Client: One lysine stands out at this site, on a target strand where two of my nanobody's loops meet. The target is a plasmid stabilization system protein from Candidatus Gottesmanbacteria.

Target: MPLILPIGKKIHKQIKKYSLQKKFDKQTKLLILNPNHSSLNLEILEPKHRCVYSFRLDRKFRALCLFDIQKQTIEIIKITVHYQ

Starting nanobody: QVQLVESGGGSVQAGGSLRLSCAASGSTLSTYVVGWFRQAPGKEREGVAALLGRYGVPYYADSVKGRFTVSLDNAKNTVYLQMNSLKPEDTALYYCAAADDDIIDLLNPEKYAYWGQGTQVTVSA

In silico complex, binder last:
């Protein structure tokens, strides 16, 4: 099972600002335990060789992450809105 | 703190391609979110594409996904918008913009602090 790296200061600030902590905890647990779970909507972003993925936090928000296959780690790099 | 200058606009027939450039000075674009926006006559400015400069990760509006590509050349401190398979509805004044990398609504022009002057793209049927 991959390890989620410590959450960066800017990401933690965004999670707090938008009251996403519960949804973030739930979805990151699913990301580790069942990445095919439909509520995640896990998608690889182009260019695929960079190993950047997007997954749903809720109806409005998504998180972007980097998978490091060699180290078996996941870095959360950005919180974004799903669309306008 | 960052100055942006667009270039590369012009007229093209439908199905054609254009590449827009956004050259930056004053600060390194790799520390910003860089966005491309467009405004057609009588319409509001809308987000087209964005790039997370630090990670090189692009984001696209649905209307251009698969046709447009955003990229950053760090050595030249320049962001590009490659526009392929152009349609008449892509006709607009195109702007480059930059924002602090803590914004989350990447295609919302109201979140961007620095703007270029705009370059016109015209696509004829």
């Amino acid at each position: 099972m991959p390890l989620i790296l410590p959450i960066g200061k800017k990401i933690h600030k965004q999670i707090k600002k938008y009251s996403l902590q519960k949804k973030f905890d739930k979805q990151t647990k699913l990301l580790i335990l069942n990445p095919n779970h439909s509520s995640l909507n896990l998608e690889i972003l182009e260019p695929k060789h960079r190993c950047v993925y997007s997954f749903r936090l809720d109806r409005k928000f998504r998180a972007l992450c980097l998978f490091d296959i060699q180290k078996q780690t996941i870095e959360i790099i950005k919180i974004t809105v799903h669309y306008q | 703190q960052v100055q942006l200058v667009e270039s590369g606009g012009g007229s093209v027939q439908a199905g054609g391609s254009l590449r827009l450039s956004c050259a930056a000075s004053g600060s390194t674009l790799s520390t910003y979110v860089v966005g491309w926006f467009r405004q057609a006559p009588g319409k509001e400015r809308e987000g087209v594409a964005a790039l997370l400069g630090r990670y090189g990760v692009p984001y696209y509006a649905d209307s251009v996904k698969g046709r447009f590509t955003v990229s950053l050349d760090n050595a030249k401190n320049t962001v590009y918008l490659q526009m392929n398979s152009l349609k008449p509805e892509d006709t607009a004044l195109y702007y480059c913009a930059a924002a602090d990398d803590d914004i989350i609504d990447l295609l919302n022009p109201e979140k961007y602090a620095y703007w270029g002057q705009g370059t016109q793209v015209t696509v004829s049927a």

Consultant: That is Lys78, numbering each chain sequentially rather than by an antibody scheme. All structures and outcomes here are computed predictions, with nothing measured at the bench.

The binder's CDR2 lays Leu52 against Lys78, Tyr55 against target Leu66 and Ile77, and Val57 against Val52. In CDR3, Asp101 forms a salt bridge with target Lys10, while Ile104 nestles among Gln14, Tyr18, Phe61 and Ile79 and pairs its backbone with Val81. Each mutant is compared with the template, the best design so far.

Client: What does Asp101Tyr/Leu106Ser do in CDR3?

Consultant: It underperforms in silico, with no reliable pose. Tyrosine lacks the charge that pairs Asp101 with target Lys10, a plausible cost. Leu106 only grazes Lys78 and Thr80, but its share cannot be separated.

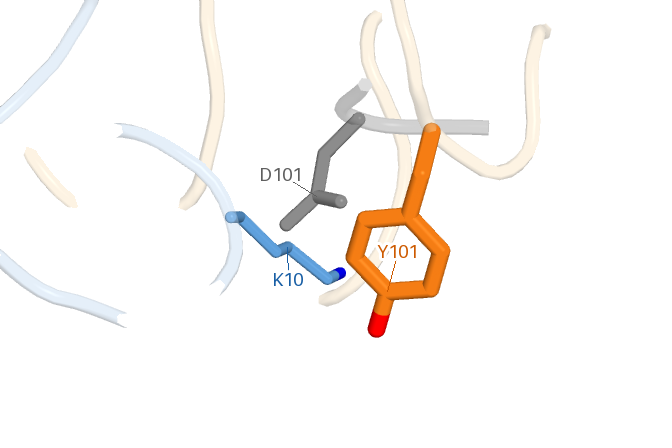
Asp101Tyr by target Lys10, overlaid on the template pose, with the old side chain gray, the new orange and the target blue. These views use one predicted model apiece and draw its polar contacts as dashes; the text follows the consensus of the predictions, so the two can differ.

Client: And Tyr55Leu/Ile104Pro?

Consultant: This too underperforms, and its placement is uncertain. Proline has no amide hydrogen and may disrupt backbone pairing with target Val81, while leucine offers Leu66 and Ile77 less surface than the ring does.

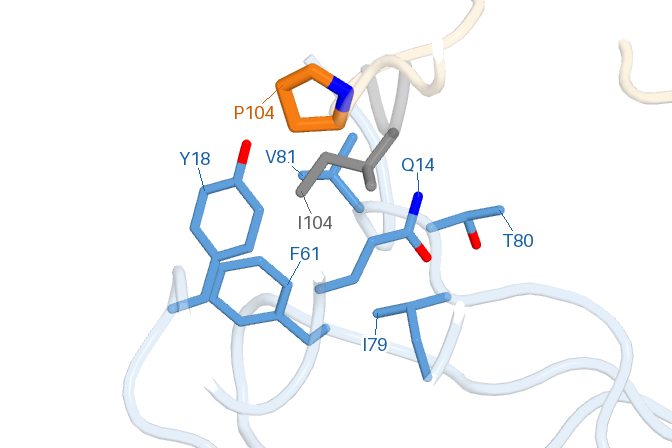
Ile104Pro overlaid on the template pose, near target Tyr18, Phe61 and Val81.

Client: What about Tyr55Gly/Leu106Ile?

Consultant: The mutant underperforms, without a settled pose. Glycine removes the side chain resting on target Leu66 and Ile77, which seems more disruptive than exchanging isomers at 106.

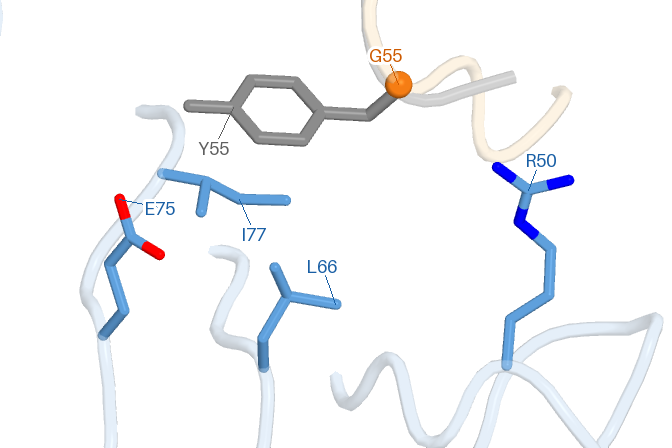
Tyr55Gly overlaid on the template pose, near target Arg50, Leu66 and Ile77.

Client: How does Tyr59Leu/Leu106Glu fare?

Consultant: It outperforms the start in silico and becomes the template. In CDR2, Tyr59 merely brushes target Tyr83, whereas Leu59 sits against both His82 and Tyr83. Glu106 adds a salt bridge to Lys78 and hydrogen bonds to Thr80 and His82. Nearby, binder Pro58, Ile104 and Asp105 gain hydrogen bonds. Together, the mutations appear to secure the target's C-terminal end.

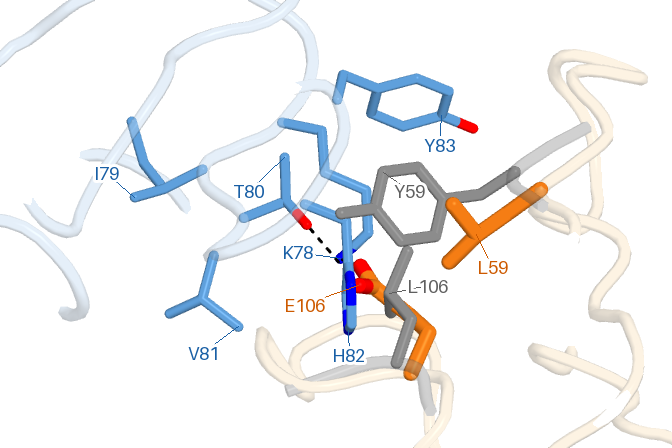
Leu106Glu and Tyr59Leu with target Lys78, Thr80, His82 and Tyr83.

Client: Take Leu52Gln/Gly56Trp/Leu107Ser.

Consultant: That underperforms the new template and yields no dependable pose. Polar residues replace the leucines touching target Lys78 and His82, and tryptophan may crowd the spot where Gly56 makes a backbone hydrogen bond with Arg50.

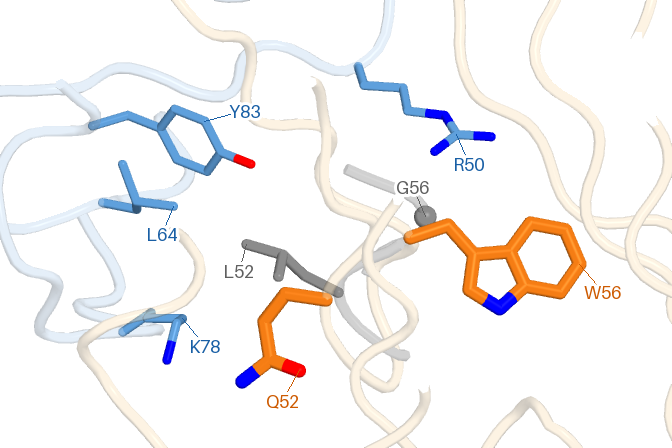
Leu52Gln and Gly56Trp near target Arg50, Lys78 and Tyr83.

Client: And Ile103Gly/Asp105Ser?

Consultant: It underperforms by a wide margin, leaving the pose unresolved. Ile103 meets target Lys78 through a backbone hydrogen bond, so glycine might hurt by loosening the loop. Serine may also fall short of Asp105's contacts with Val81 and His82.

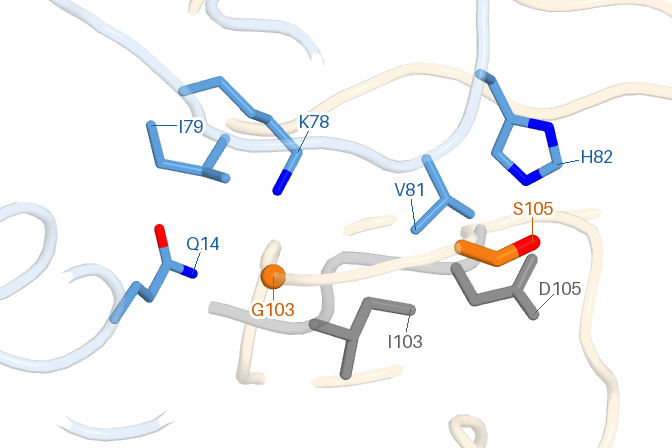
Asp105Ser and Ile103Gly overlaid on the template pose, near target Lys78, Val81 and His82.

Client: What of Tyr55Asp/Ile104Met/Leu107Ile?

Consultant: The trio underperforms heavily, with no trustworthy arrangement. Aspartate puts charge where a ring covers target Ile77. The other mutations stay hydrophobic but alter the shapes offered to the Tyr18 and Phe61 pocket and to His82.

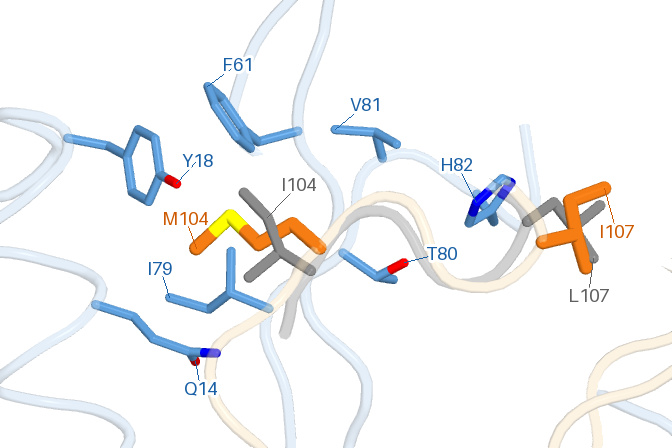
Ile104Met and Leu107Ile near target Tyr18, Phe61 and His82.

Client: How about Leu59Val/Ile103His?

Consultant: It strongly underperforms and cannot be placed reliably. Valine may be too short to reach target His82 and Tyr83 as leucine does. The backbone bond from position 103 to Lys78 says little about histidine's effect.

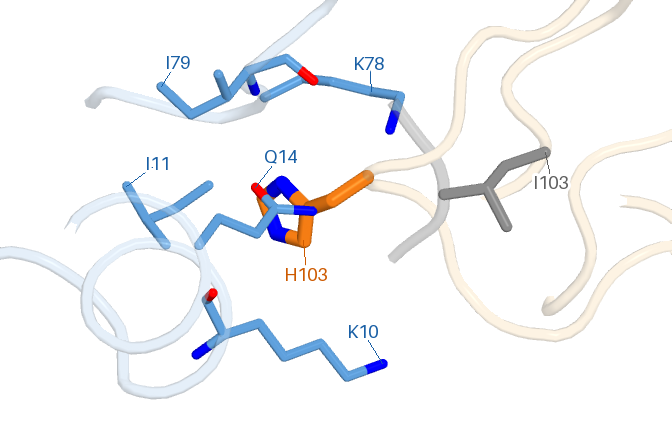
Ile103His overlaid on the template pose, near target Lys10, Gln14 and Lys78.

Client: Consider Leu59Tyr/Ile104Asp/Glu106Leu.

Consultant: This underperforms badly, without a clear pose. Two reversions undo the earlier gain, including the salt bridge to target Lys78. Aspartate also brings a short, charged side chain to the largely hydrophobic pocket that Ile104 fills.

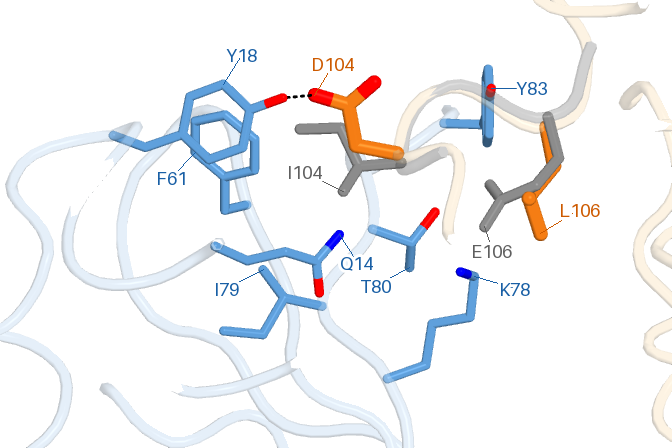
Ile104Asp and Glu106Leu near target Tyr18, Phe61 and Lys78.

Client: And Asp101Glu/Ile103Thr/Leu107Glu?

Consultant: It underperforms sharply, its position again uncertain. Glu101 keeps the charge that suits target Lys10 but changes the reach. Threonine makes position 103 more polar, and Glu107 replaces a leucine lying against His82. Any could be responsible.

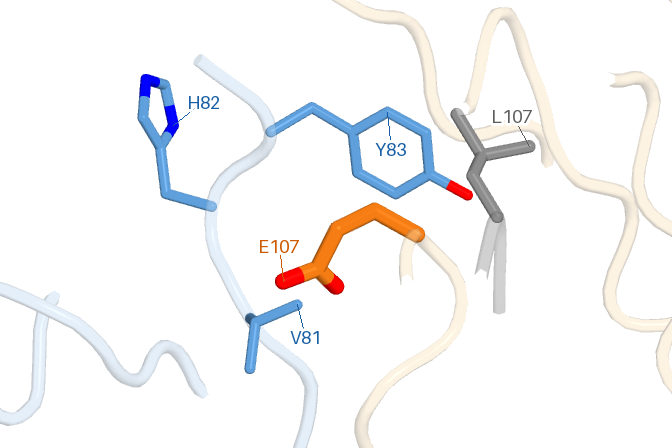
Leu107Glu near target Val81, His82 and Tyr83.

Client: What happens with Tyr55Arg/Val57Arg?

Consultant: The pair underperforms greatly, and no firm pose emerges. The old residues cover target Ile77, Val52 and Tyr83. Two positive charges probably suit that nonpolar surface poorly, especially near Arg50.

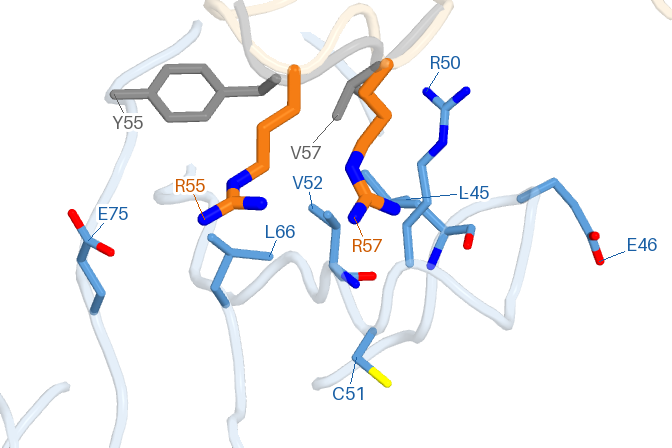
Val57Arg and Tyr55Arg overlaid on the template pose, near target Arg50, Val52 and Leu66.

Client: And Arg54Tyr/Leu59Pro?

Consultant: It markedly underperforms, with no convincing pose. Arg54 has no lasting contact with the target, so suspicion falls on proline, which removes the leucine against His82 and Tyr83 and may distort the binder's backbone.

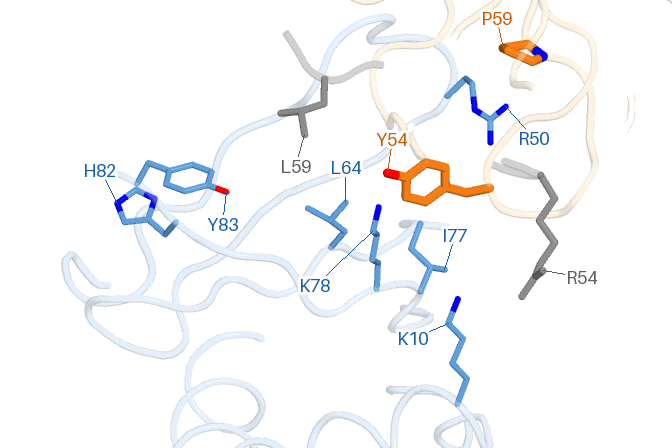
Arg54Tyr and Leu59Pro near target Arg50, His82 and Tyr83.

Client: How does Val57Ile/Glu106Leu compare?

Consultant: It outperforms by a wide margin in silico, and both mutations enter the template. Ile57 keeps valine's contacts with target Val52 and Tyr83, and its extra carbon reaches Leu45. Leu106 gives up the Lys78 salt bridge and Thr80 hydrogen bond but lies against His82 and Tyr83. Added nonpolar contact may explain the gain, though neither mutation is isolated.

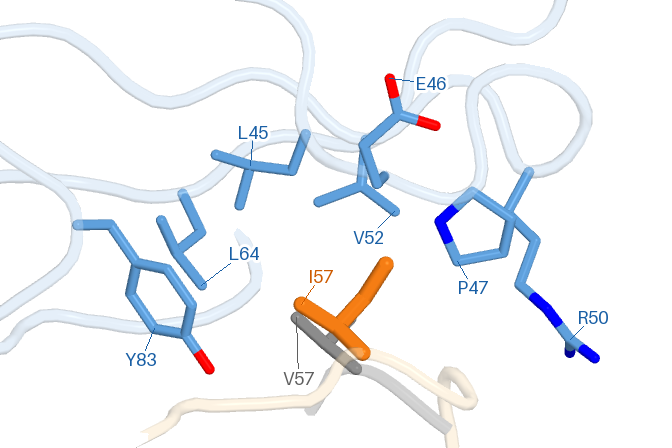
Val57Ile with target Leu45, Val52 and Tyr83.

Client: What about Leu106Asp/Leu107Phe?

Consultant: This mutant underperforms severely. Asp106 forms a salt bridge with target Lys78 and hydrogen bonds with Thr80 and Tyr83, and Phe107 leans on Tyr83. But binder Ile57 loses Leu45 and Tyr83, and Pro58 loses its bond to Tyr83. CDR3 seems to gain contacts at CDR2's expense.

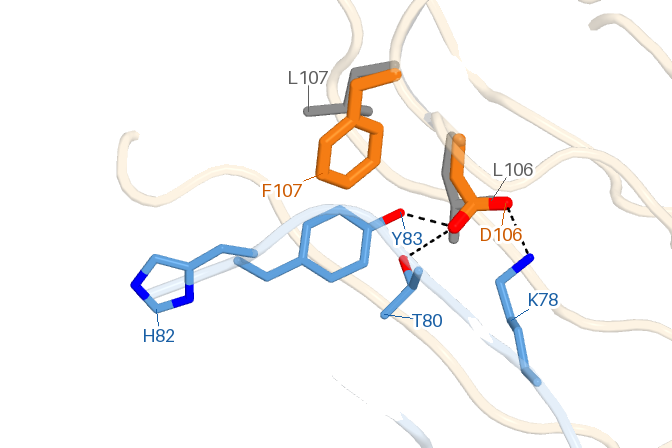
Leu106Asp and Leu107Phe with target Lys78, Thr80, His82 and Tyr83.

Client: And Leu52Ile/Ile104Glu/Leu106Glu?

Consultant: It outperforms the template in silico and replaces it. Ile52 touches target Tyr83 as well as Lys78. Glu104 sheds packing against Ile79 and Thr80 but keeps Phe61 and the backbone bonds, and adds a hydrogen bond to Tyr18. Glutamate's length may let it line the pocket while presenting a polar tip, something aspartate would find harder. Glu106 regains the Lys78 salt bridge and Thr80 bond. The credit belongs to the set.

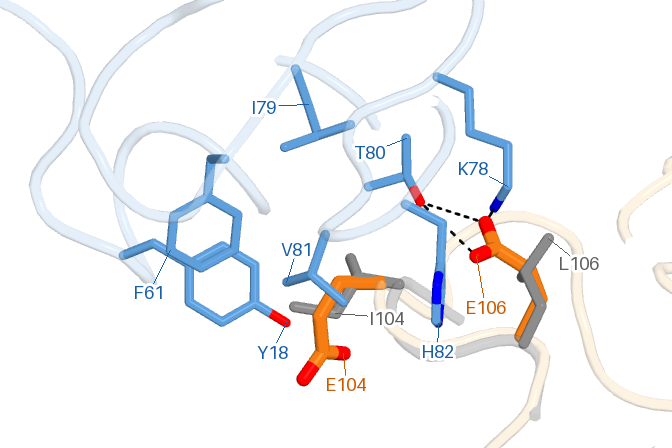
Ile104Glu and Leu106Glu with target Tyr18, Phe61, Lys78 and Thr80.

Client: What does Ile52Leu/Ile103Asp/Glu106Leu do?

Consultant: It underperforms steeply. Leu52 loses target Tyr83, and Leu106 trades the salt bridge and Thr80 bond for contact with His82, which binder Asp105 no longer presses against. Asp103 keeps the backbone bond to Lys78. Both leucines served in an earlier template, so another acid in this acidic loop may be the problem.

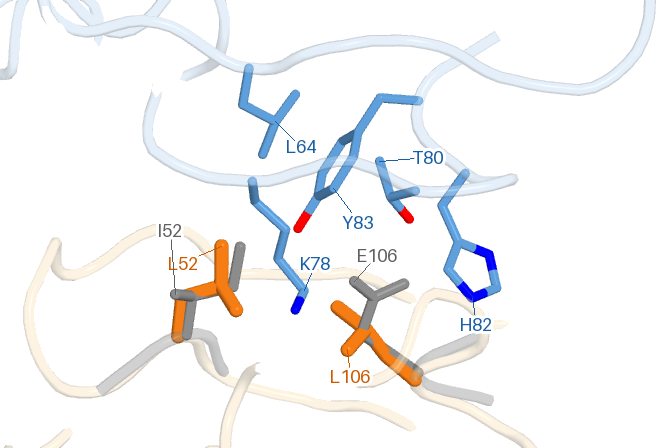
Glu106Leu and Ile52Leu with target Lys78, His82 and Tyr83.

Client: And Pro58Gln/Glu106Leu?

Consultant: The result is a large underperformance. Gln58 exchanges proline's backbone bond with target Tyr83 for contacts with Glu46 and Pro47. Binder Ile52 and Ile57 lose Tyr83, Leu59 loses His82, and Leu106 cannot form the Lys78 salt bridge. Proline may be what holds CDR2 against the target's tail.

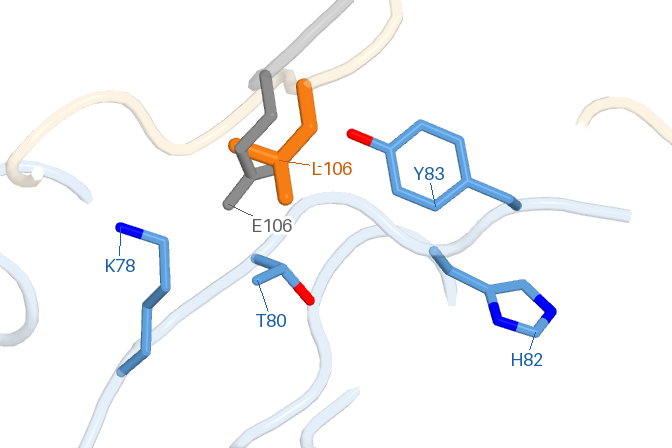
Glu106Leu with target Lys78, Thr80, His82 and Tyr83.

Client: How about Leu59His/Glu106Pro?

Consultant: It underperforms drastically, with no credible pose. Histidine replaces the nonpolar side chain against target His82 and Tyr83. Proline removes the carboxylate serving Lys78 and Thr80 and may kink CDR3.

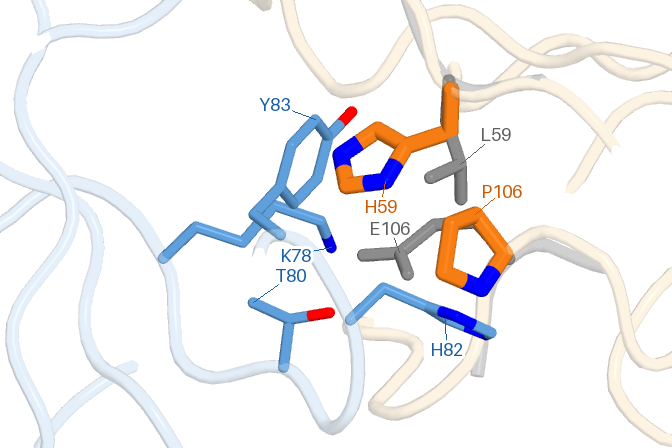
Glu106Pro and Leu59His overlaid on the template pose, near target Lys78, His82 and Tyr83.

Client: What of Asp102Gly/Ile103Tyr?

Consultant: It substantially underperforms. Backbone bonds to target Gln14 and Lys78 survive, and although Gly102 loses contact with Lys10, binder Asp100 gains a salt bridge there. However, Glu104 slips off Phe61, and Asp105 stops packing against His82. These positions may shape the loop for their neighbors.

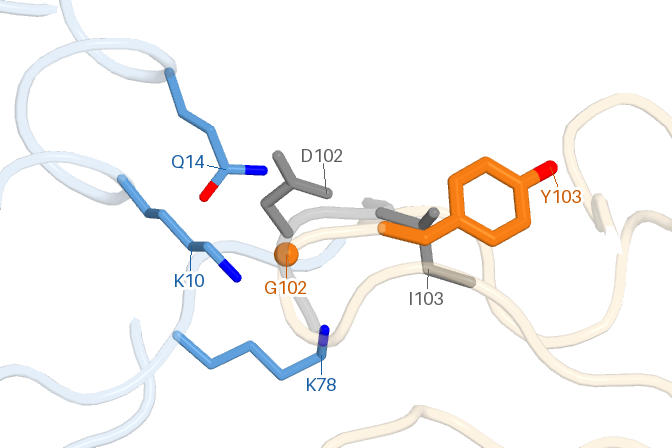
Asp102Gly and Ile103Tyr with target Lys10, Gln14 and Lys78.

Client: Which design is best overall?

Consultant: The one carrying Leu52Ile/Val57Ile/Tyr59Leu/Ile104Glu/Leu106Glu. It far outperforms the start in silico, and its interface is predicted with confidence.

Final nanobody: QVQLVESGGGSVQAGGSLRLSCAASGSTLSTYVVGWFRQAPGKEREGVAALIGRYGIPLYADSVKGRFTVSLDNAKNTVYLQMNSLKPEDTALYYCAAADDDIEDELNPEKYAYWGQGTQVTVSA

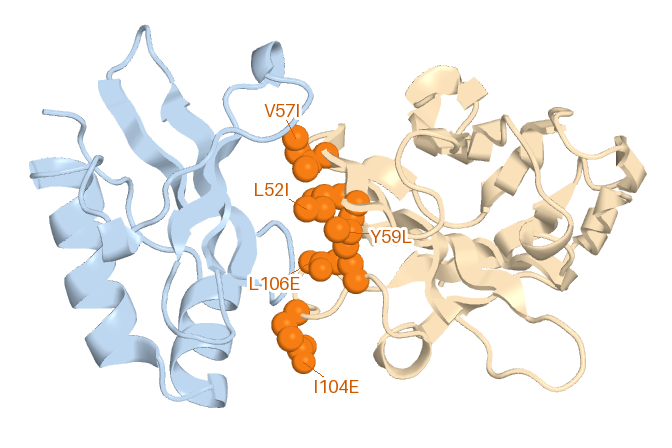
The whole final complex, with the target pale blue, the binder pale orange and side chains that differ from the start as orange spheres.

Client: So what does this target want from a binder?

Consultant: The predictions favor a CDR3 that hydrogen-bonds along the strand from target Lys78 to Val81. It carries Asp101 for Lys10, Asp105 for His82, and Asp102 and Ile103, which probably maintain its shape. Position 104 takes isoleucine or glutamate against Tyr18 and Phe61. Position 106 takes glutamate for Lys78 and Thr80, or leucine in some combinations, and Leu107 rests on His82.

In CDR2 they favor aliphatic side chains at 52, 57 and 59, gathered around target Tyr83, with Ile57 reaching Leu45 and Val52. Tyr55 covers Ile77, Gly56 lies by Arg50, and Pro58 keeps its backbone bond to Tyr83.

Because the mutations come in groups, individual preferences remain inferences. Still, the predictions argue against charge at 55 or 57, new prolines at 59, 104 or 106, replacing Ile103, and any added contact that costs CDR2 its hold on target Tyr83.